The target is a PilZ domain-containing protein from Erythrobacteraceae.

Target sequence: MQTRTTNRQGSDIVLNCRAPVQPAQAILCDISETGCRIELFDGHVDKGATIFFEIDERNEIAGQIVWVRGNEAGVKFMHKLGGAVRRALEL

Starting antibody Fv, numbered sequentially along each chain: VH: QVQLVQSGAEVRKPGASTKVSCKASGYTFTSYYMHWVRQAPGQGLEWMGIIIPKVGHTTYAQKLQGRVTMTRDTSTSTVYMELSSLRSEDTAVYYCARMYYGPSPSEFYIDYWGQGTLVTVSS VL: QSVLTQPSSVSGTPGQRVTISCSGSSSKLAGYYFNWYQQLPGTAPKLLIYGNNKRPSGVPDRFSGSKSGTSASLAISGLQSEDEADYYCAASSYIRLRWVFGGGTKLTVL

Modelled complex:
């Protein structure tokens, strides 16, 4: 059985984000083409809510909260990450 | 006025640990980030890592991963850097440095530095 | 090898304009923001430039910064004897917050 070696660029990406009720900051972890896990600085999100991560003035990532566990949440991106966003995230 | 006051100079033997403190005043401690940067004698600046005081999240330079630990105490507005398994090449001045992290992508910068703490590793 | 390469030294005479280069070796730096720091002998670094070309309050306008692609430049016009110091470029992304420092440039005022 071969084990998969994961070469992650780190789980220390900090982004400003906004959910429907308040702006917040989050650490994006385990980022893939289709999703990530986040750790919120404060505040809360509800399962099913939309969240936006601000990359720069022109670019953001839209996602949906698919699970919540304390200050952590799972996010499914609404679209596969484009090349410009992937380069900004250094993925 | 912003001040970052660090603990005093230390002399350590190889294999020991050192823990440097950095007490912040003159601003809201949890609204800024804190870096540690070191400078070996006659050498340039080397980034060691960051702590986000509000949440305690840390990220370390790859070279130092496994030997460095950064912590904070929000009740005393103090950050700490501990470096273990010391070697002679760890002899340096260690700086804490505050970072402003603004809402706009161009508005982030390290602005205030502590006075530095000389840590000497010698047998 | 440093990701950010600076000349080890530059020199000028009072009143002249000097530039200090900071050459980036990684394409990732295209999205990075550059700071410049002045370090006088025996002191902590002092911020001169952030956001590639912005001056914090209290820094004279004879200090200016610029960025082109993955490289940055610090210009000092009207050079003065008190400008003799070590100068460091530094870069980070807004997202990753990992800082890289150039090797430093010793500026000598003749």
């Amino acid at each position: 059985m071969q084990t998969r070696t994961t070469n992650r660029q780190g789980s220390d990406i900090v982004l400003n984000c906004r959910a429907p009720v308040q702006p917040a900051q989050a650490i994006l972890c385990d980022i893939s083409e289709t999703g990530c896990r986040i750790e919120l600085f404060d505040g809360h999100v509800d399962k099913g809510a939309t969240i936006f991560f601000e990359i720069d003035e022109r670019n953001e990532i839209a996602g949906q909260i698919v699970w919540v566990r304390g200050n952590e949440a799972g996010v499914k991106f609404m679209h596969k990450l484009g090349g410009a966003v992937r380069r900004a995230l250094e993925l | 006025q912003v001040q970052l006051v660090q603990s005093g100079a230390e002399v350590r033997k190889p294999g020991a640990s050192t823990k440097v403190s950095c007490k912040a005043s003159g601003y809201t401690f949890t609204s800024y980030y804190m870096h540690w940067v070191r400078q070996a004698p006659g050498q340039g600046l080397e980034w060691m890592g960051i702590i986000i005081p509000k949440v305690g999240h840390t990220t370390y330079a790859q070279k130092l991963q496994g030997r460095v630990t950064m912590t904070r105490d929000t009740s005393t507005s103090t950050v700490y850097m501990e470096l273990s398994s010391l070697r002679s090449e760890d002899t340096a001045v260690y700086y804490c440095a505050r970072m402003y992290y603004g809402p706009s992508p161009s508005e982030f910068y390290i602005d205030y530095w502590g006075q530095g703490t000389l840590v000497t590793v010698s047998s | 090898q440093s990701v950010l390469t600076q000349p080890s030294s530059v020199s000028g005479t009072p009143g002249q304009r000097v530039t200090i280069s900071c050459s980036g070796s990684s394409s990732k730096l295209a999205g990075y923001y550059f700071n410049w720091y002045q370090q006088l002998p025996g002191t902590a670094p002092k911020l001169l430039i952030y956001g590639n070309n912005k001056r914090p309050s209290g820094v004279p306008d004879r200090f200016s910064g610029s960025k082109s692609g993955t490289s940055a430049s610090l210009a000092i016009s009207g050079l003065q004897s008190e400008d003799e110091a070590d100068y460091y470029c530094a870069a980070s992304s807004y997202i990753r917050l990992r800082w890289v420092f150039g090797g430093g440039t010793k500026l000598t005022v003749l």

The structures here are computed, so every effect on binding is a prediction rather than a measurement.

Trial 1 makes the swaps VH H57I + VL R96K, and the variant is expected to be a weaker binder than the start. CDR-H2 trades a polar ring for a hydrophobic branch, while CDR-L3 keeps its charge but has fewer hydrogen-bond donors. Neither design docks reliably, so contacts cannot explain the result, and the start is retained.

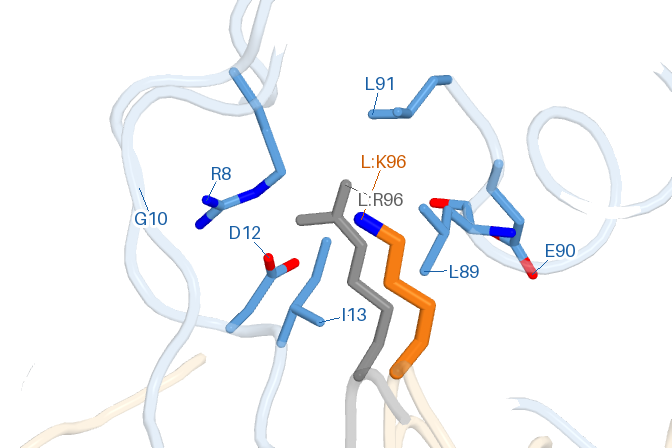
VL R96K near target D12, I13, L89 and E90, with the old side chain gray, the new one orange and target residues blue. Each close-up shows one of several predicted models, with close polar atoms joined by dashes; the text follows the consensus of the predictions, so the two can differ.

Trial 2, VL G31F + VL I95T, is expected to give a stronger binder. A defined pose emerges, with VL F31 of CDR-L1 lying against target R87 and A88 in a helix. In CDR-L3, VL T95 nestles among target L15, I55 and L89 and hydrogen-bonds to the backbone of target A88. Threonine's methyl and hydroxyl plausibly suit this mixed site, though either swap could drive the gain. This becomes the best design so far.

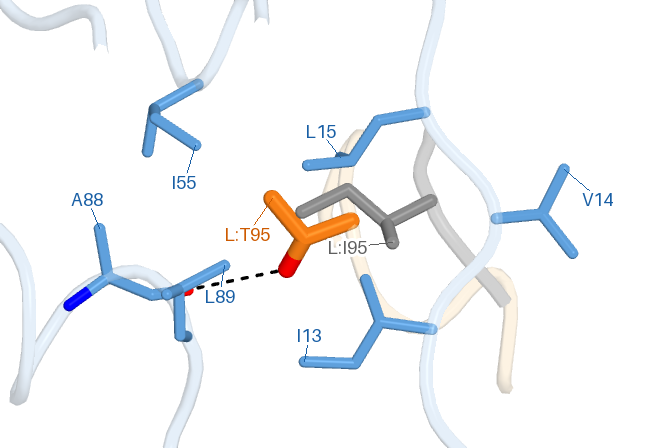
VL I95T among target L15, I55, A88 and L89.

In trial 3, VH I52S + VL Y33T is expected to make a much weaker binder. VH I52 rests on target V14 and F41, whereas VL Y33 only grazes target E57. After the swaps, the pose is uncertain. Serine may be too small and polar for the hydrophobic patch, but the two effects cannot be separated.

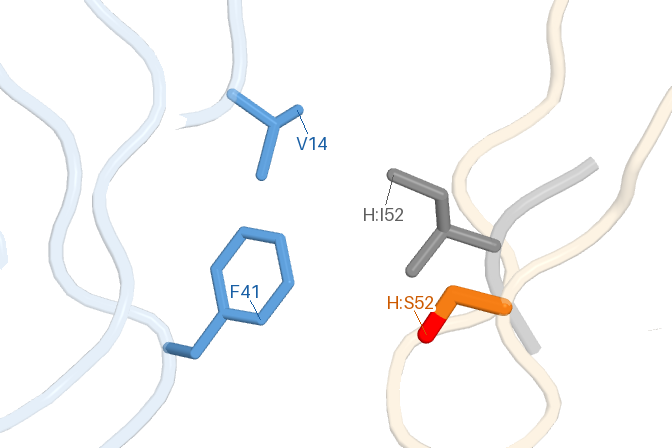
VH I52S beside target V14 and F41.

Trial 4 introduces VH Y101N + VL Y32K, and a much weaker binder is expected. Beforehand, VH Y101 hydrogen-bonds to the backbone of target V14 and touches target N16, while VL Y32 lies against target E90 and hydrogen-bonds to it. Lysine could in principle pair with that glutamate, but the variant has no dependable pose to show it.

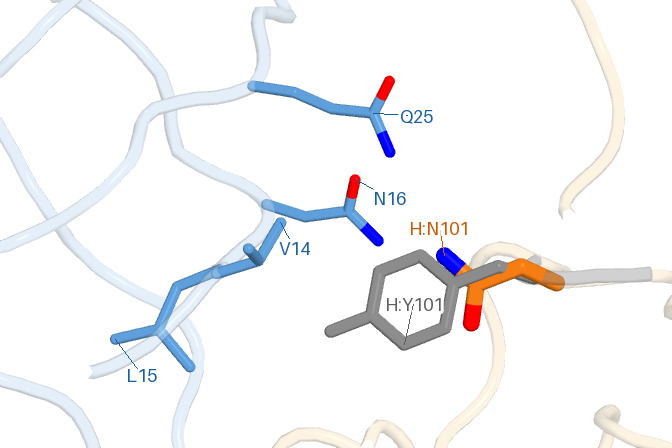
VH Y101N, overlaid on the earlier design's pose, near target V14, N16 and Q25.

With VL F31T + VL Y94F, trial 5 is expected to be about as strong a binder as the best design so far. VL T31 gives up the contacts with target R87 and A88. VL F94, lacking a hydroxyl, loses the hydrogen bond to target N16 and leans on target I55 instead of E54. New contacts from VH H57 and T59 to target G10, S11 and D12 may compensate. The swaps are not kept.

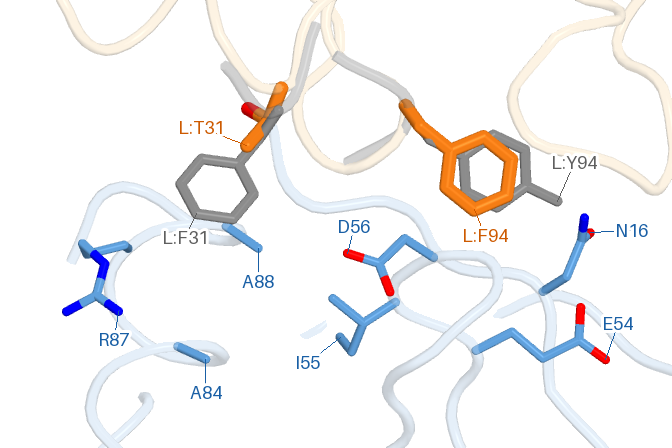
VL F31T + VL Y94F with target N16, E54, I55, R87 and A88.

Trial 6 pairs VH K54W + VL F31A and is expected to yield a much weaker binder. Tryptophan cannot reproduce the salt bridge from VH K54 to target D42, alanine offers little surface to target R87 and A88, and no reliable pose remains. Since trial 5 tolerates losing the VL F31 ring, the VH swap is a reasonable suspect, though it is not tested alone.

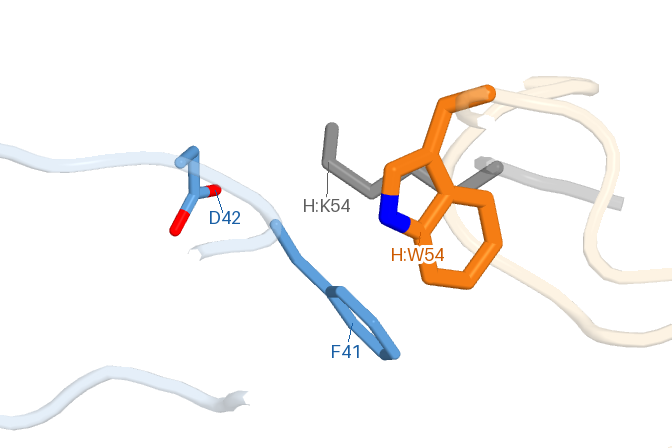
VH K54W beside target F41 and D42.

The single swap of trial 7, VH P105Y, is expected to produce a stronger binder. In CDR-H3, proline already touches target E54, D56 and E57. Tyrosine keeps these contacts, reaches target I55 and hydrogen-bonds to the backbone of target D56, suggesting that a broad ring with a polar tip suits this acidic stretch. Elsewhere, VH H57 and T59 gain backbone hydrogen bonds to target S11 and G10, respectively, while some contacts lapse, including a bond from VL S93 to target E90. The variant becomes the best design so far.

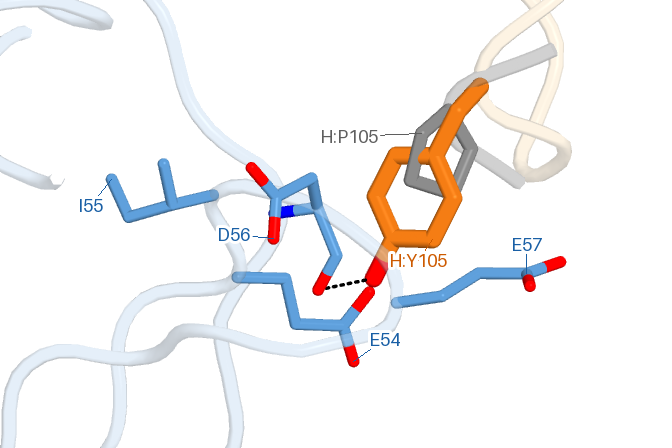
VH P105Y along target E54, I55, D56 and E57.

Trial 8 tests VL S93T, which is expected to be a weaker binder. Both serine and threonine merely brush target E90. Farther away, VH H57 loses target G10 and S11 and meets target D12 instead, while VL T95 gains a backbone bond to target V14. The added methyl may act indirectly, by altering the shape of CDR-L3.

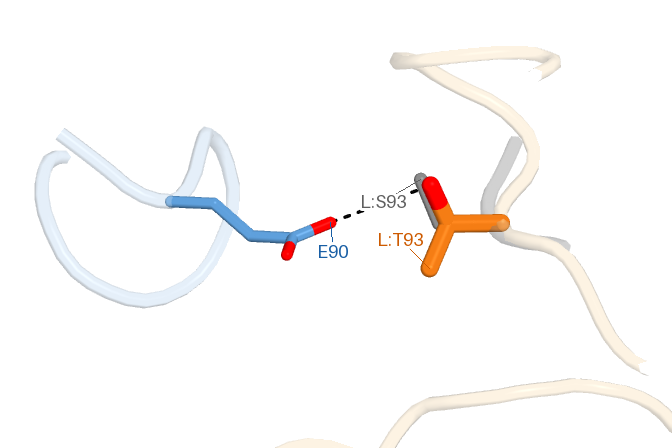
VL S93T near target E90.

Trial 9 changes the same position with VL S93A, and the expectation is a much weaker binder. Only a faint contact with target E90 disappears, too little to explain the drop. As both a larger and a smaller residue fare worse, the loop may need serine's small size and its hydroxyl together.

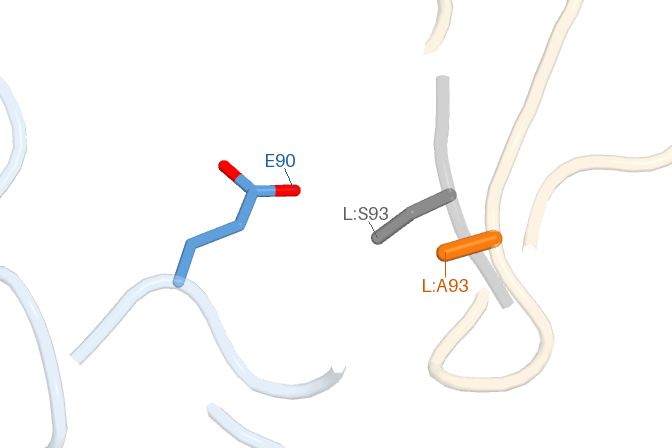
VL S93A near target E90.

In trial 10, the VL Y32R variant is expected to be a weaker binder. Tyrosine's hydrogen bond and packing with target E90 give way to a salt bridge with target D56. Other contacts rearrange, and VH T59 and Y101 lose their bonds to the target backbone. The new charge pair apparently does not repay what is given up.

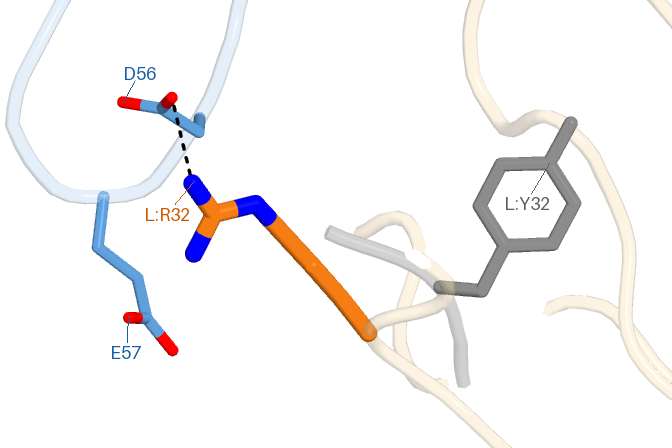
VL Y32R near target D56 and E57, with the old binder overlaid on the new pose.

Trial 11, VH T59L, is expected to give a weaker binder. Leucine still touches target D12, but cannot make threonine's hydrogen bonds to the backbone of target G10 and S11. This target loop seems to prefer a small polar partner to extra hydrophobic bulk.

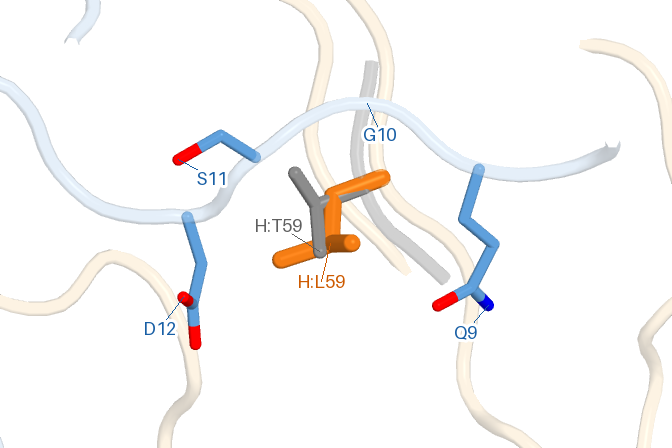
VH T59L beside target G10, S11 and D12.

Trial 12 combines VH Y101M + VH E107D in CDR-H3, and the result is expected to be a stronger binder. Methionine drops tyrosine's hydrogen bond to the backbone of target V14 and finds no lasting contact, while neither acid at VH 107 steadily engages the target. VH T59 also loses its bond to target G10. The contacts do not explain the gain, and neither swap can be credited alone. Both pass into the best design so far.

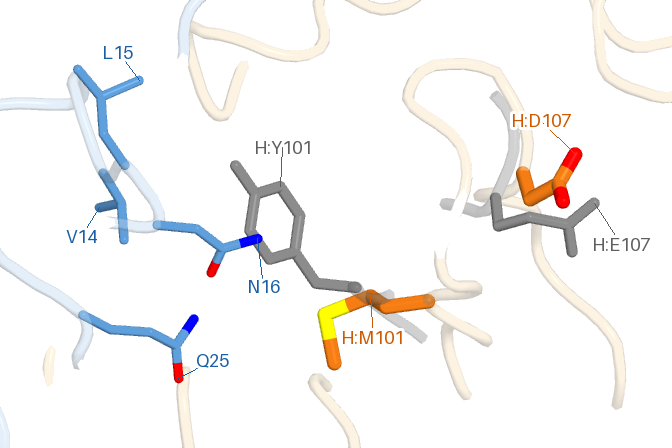
VH Y101M + VH E107D with target V14, N16 and Q25.

From VL Y94H in trial 13, a weaker binder is expected. Tyrosine hydrogen-bonds to target N16 and rests against target I55. Histidine instead bonds to the backbone of target I55, the pose shifts, and VH H57 leaves target G10. The shorter ring may be unable to span the two target strands as tyrosine does.

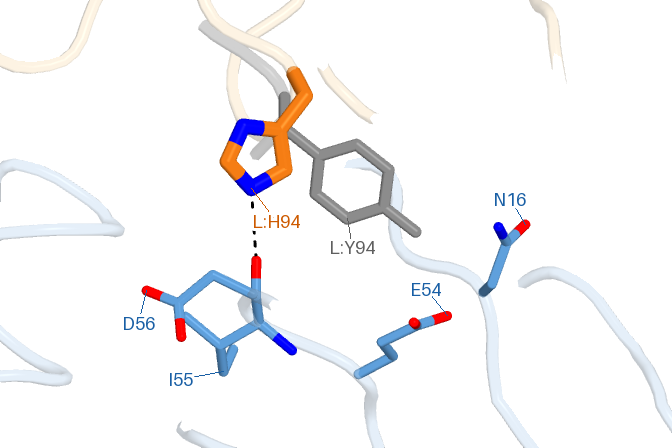
VL Y94H near target N16, E54, I55 and D56.

Trial 14 makes VL S92I + VL Y94H and is expected to be a much weaker binder. Histidine again exchanges target N16 for the backbone of target I55. Neither residue at VL 92 holds a target contact, yet VL L97 loses its backbone pairing with target D12. A bulky isoleucine may distort CDR-L3 and add to the cost of the histidine.

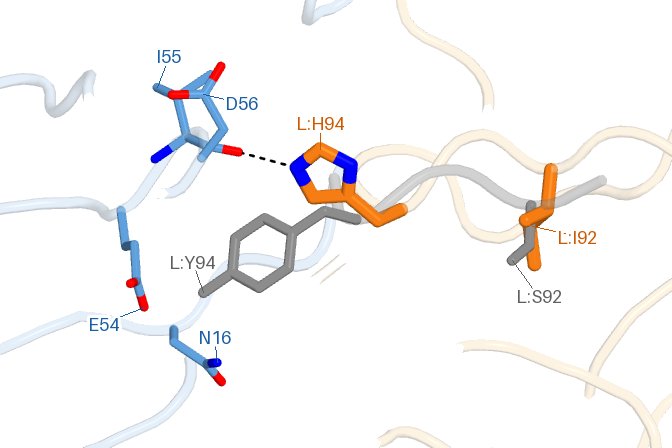
VL S92I + VL Y94H with target N16 and I55.

For trial 15, VL S93T + VL Y94H, the expected result is a much weaker binder. Histidine switches partners as before, and VL T93 only skims target E90. VL T95 gains a backbone bond to target V14 but loses its bond to target A88. Each swap is unfavorable alone, and together they may misalign the loop.

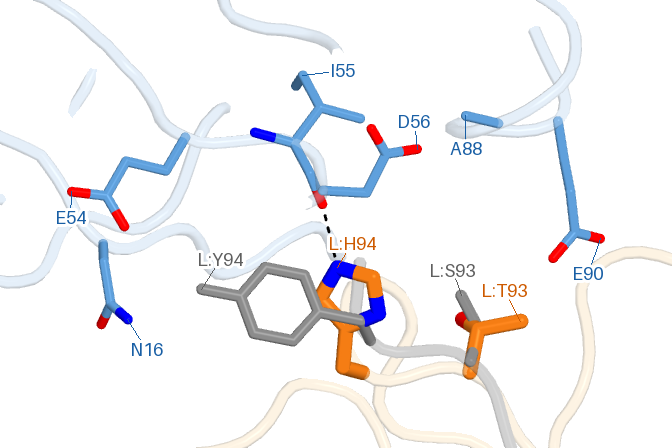
VL S93T + VL Y94H with target N16, I55, A88 and E90.

Trial 16 applies VL S93T alone to the best design so far, and a much weaker binder is expected. Serine makes only glancing contact with target A88 and E90, yet with threonine the Fv has no trustworthy placement. The penalty exceeds that in trial 8, suggesting that the cost of a swap depends on the surrounding sequence.

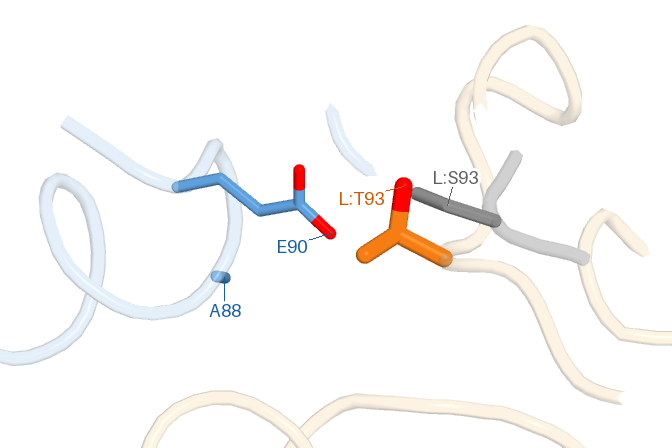
VL S93T near target A88 and E90.

Trial 17, VL Y33H + VL R96L, is expected to make a much weaker binder. VL R96 forms a salt bridge with target D12, lies against target I13 and E90, and hydrogen-bonds to the backbone of target L89 and E90. Leucine keeps only the packing on target E90, and the pose moves. Neither residue at VL 33 steadily touches the target, so losing arginine's network is the likelier cause, though it is not isolated.

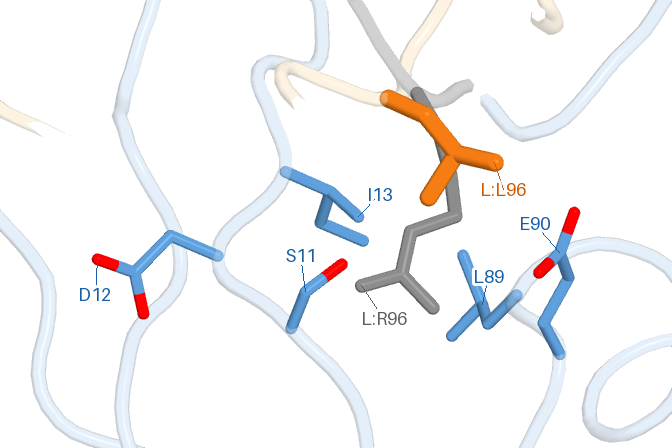
VL R96L among target D12, I13, L89 and E90.

The best design overall comes from trial 12 and carries VH Y101M + VH P105Y + VH E107D + VL G31F + VL I95T. It is expected to be a much stronger binder than the start, with moderate confidence in its modeled interface.

Final sequence: VH: QVQLVQSGAEVRKPGASTKVSCKASGYTFTSYYMHWVRQAPGQGLEWMGIIIPKVGHTTYAQKLQGRVTMTRDTSTSTVYMELSSLRSEDTAVYYCARMYMGPSYSDFYIDYWGQGTLVTVSS VL: QSVLTQPSSVSGTPGQRVTISCSGSSSKLAFYYFNWYQQLPGTAPKLLIYGNNKRPSGVPDRFSGSKSGTSASLAISGLQSEDEADYYCAASSYTRLRWVFGGGTKLTVL

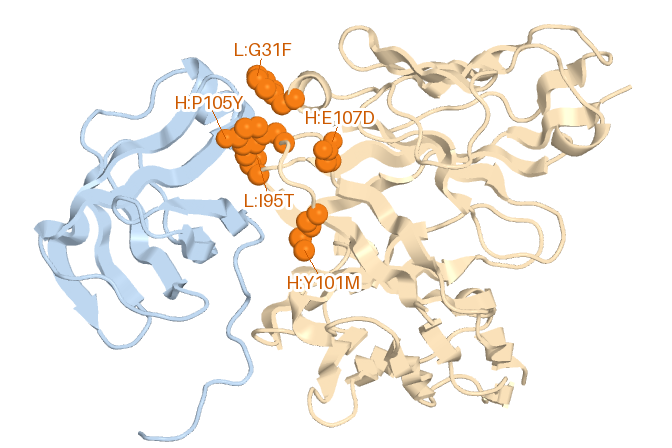
The whole final complex, with the target pale blue, the binder pale orange and side chains that differ from the start as orange spheres.

Against this target, the predictions favor an interface centered on CDR-L3. VL Y94 spans target N16 and I55, and the small, partly polar VL T95 sits among target L15, I55 and L89. VL L97 pairs with the backbone of target D12. Positive side chains meet the target's acids: VL R96 and R98 at D12, VL K28 and R98 at E90, and VH K54 at D42.

Around this core, they favor tyrosine at VH 105 along target E54 to E57, and at VL 32 against target E90. Hydrophobic VH I52 and V55 cover target F41, while polar VH H57 and T59 line the target loop from G10 to D12. VL F31 covers the target helix but appears replaceable in at least one combination, and VH M101 and D107 are supported only as a pair.

The predictions argue against threonine or alanine at VL 93, histidine at VL 94, arginine at VL 32 and leucine at VH 59. Paired swaps also suggest caution in replacing VH I52, VH K54 or VL R96. They favor keeping even the lightly engaged serines of CDR-L3, perhaps because these hold their neighbors in position.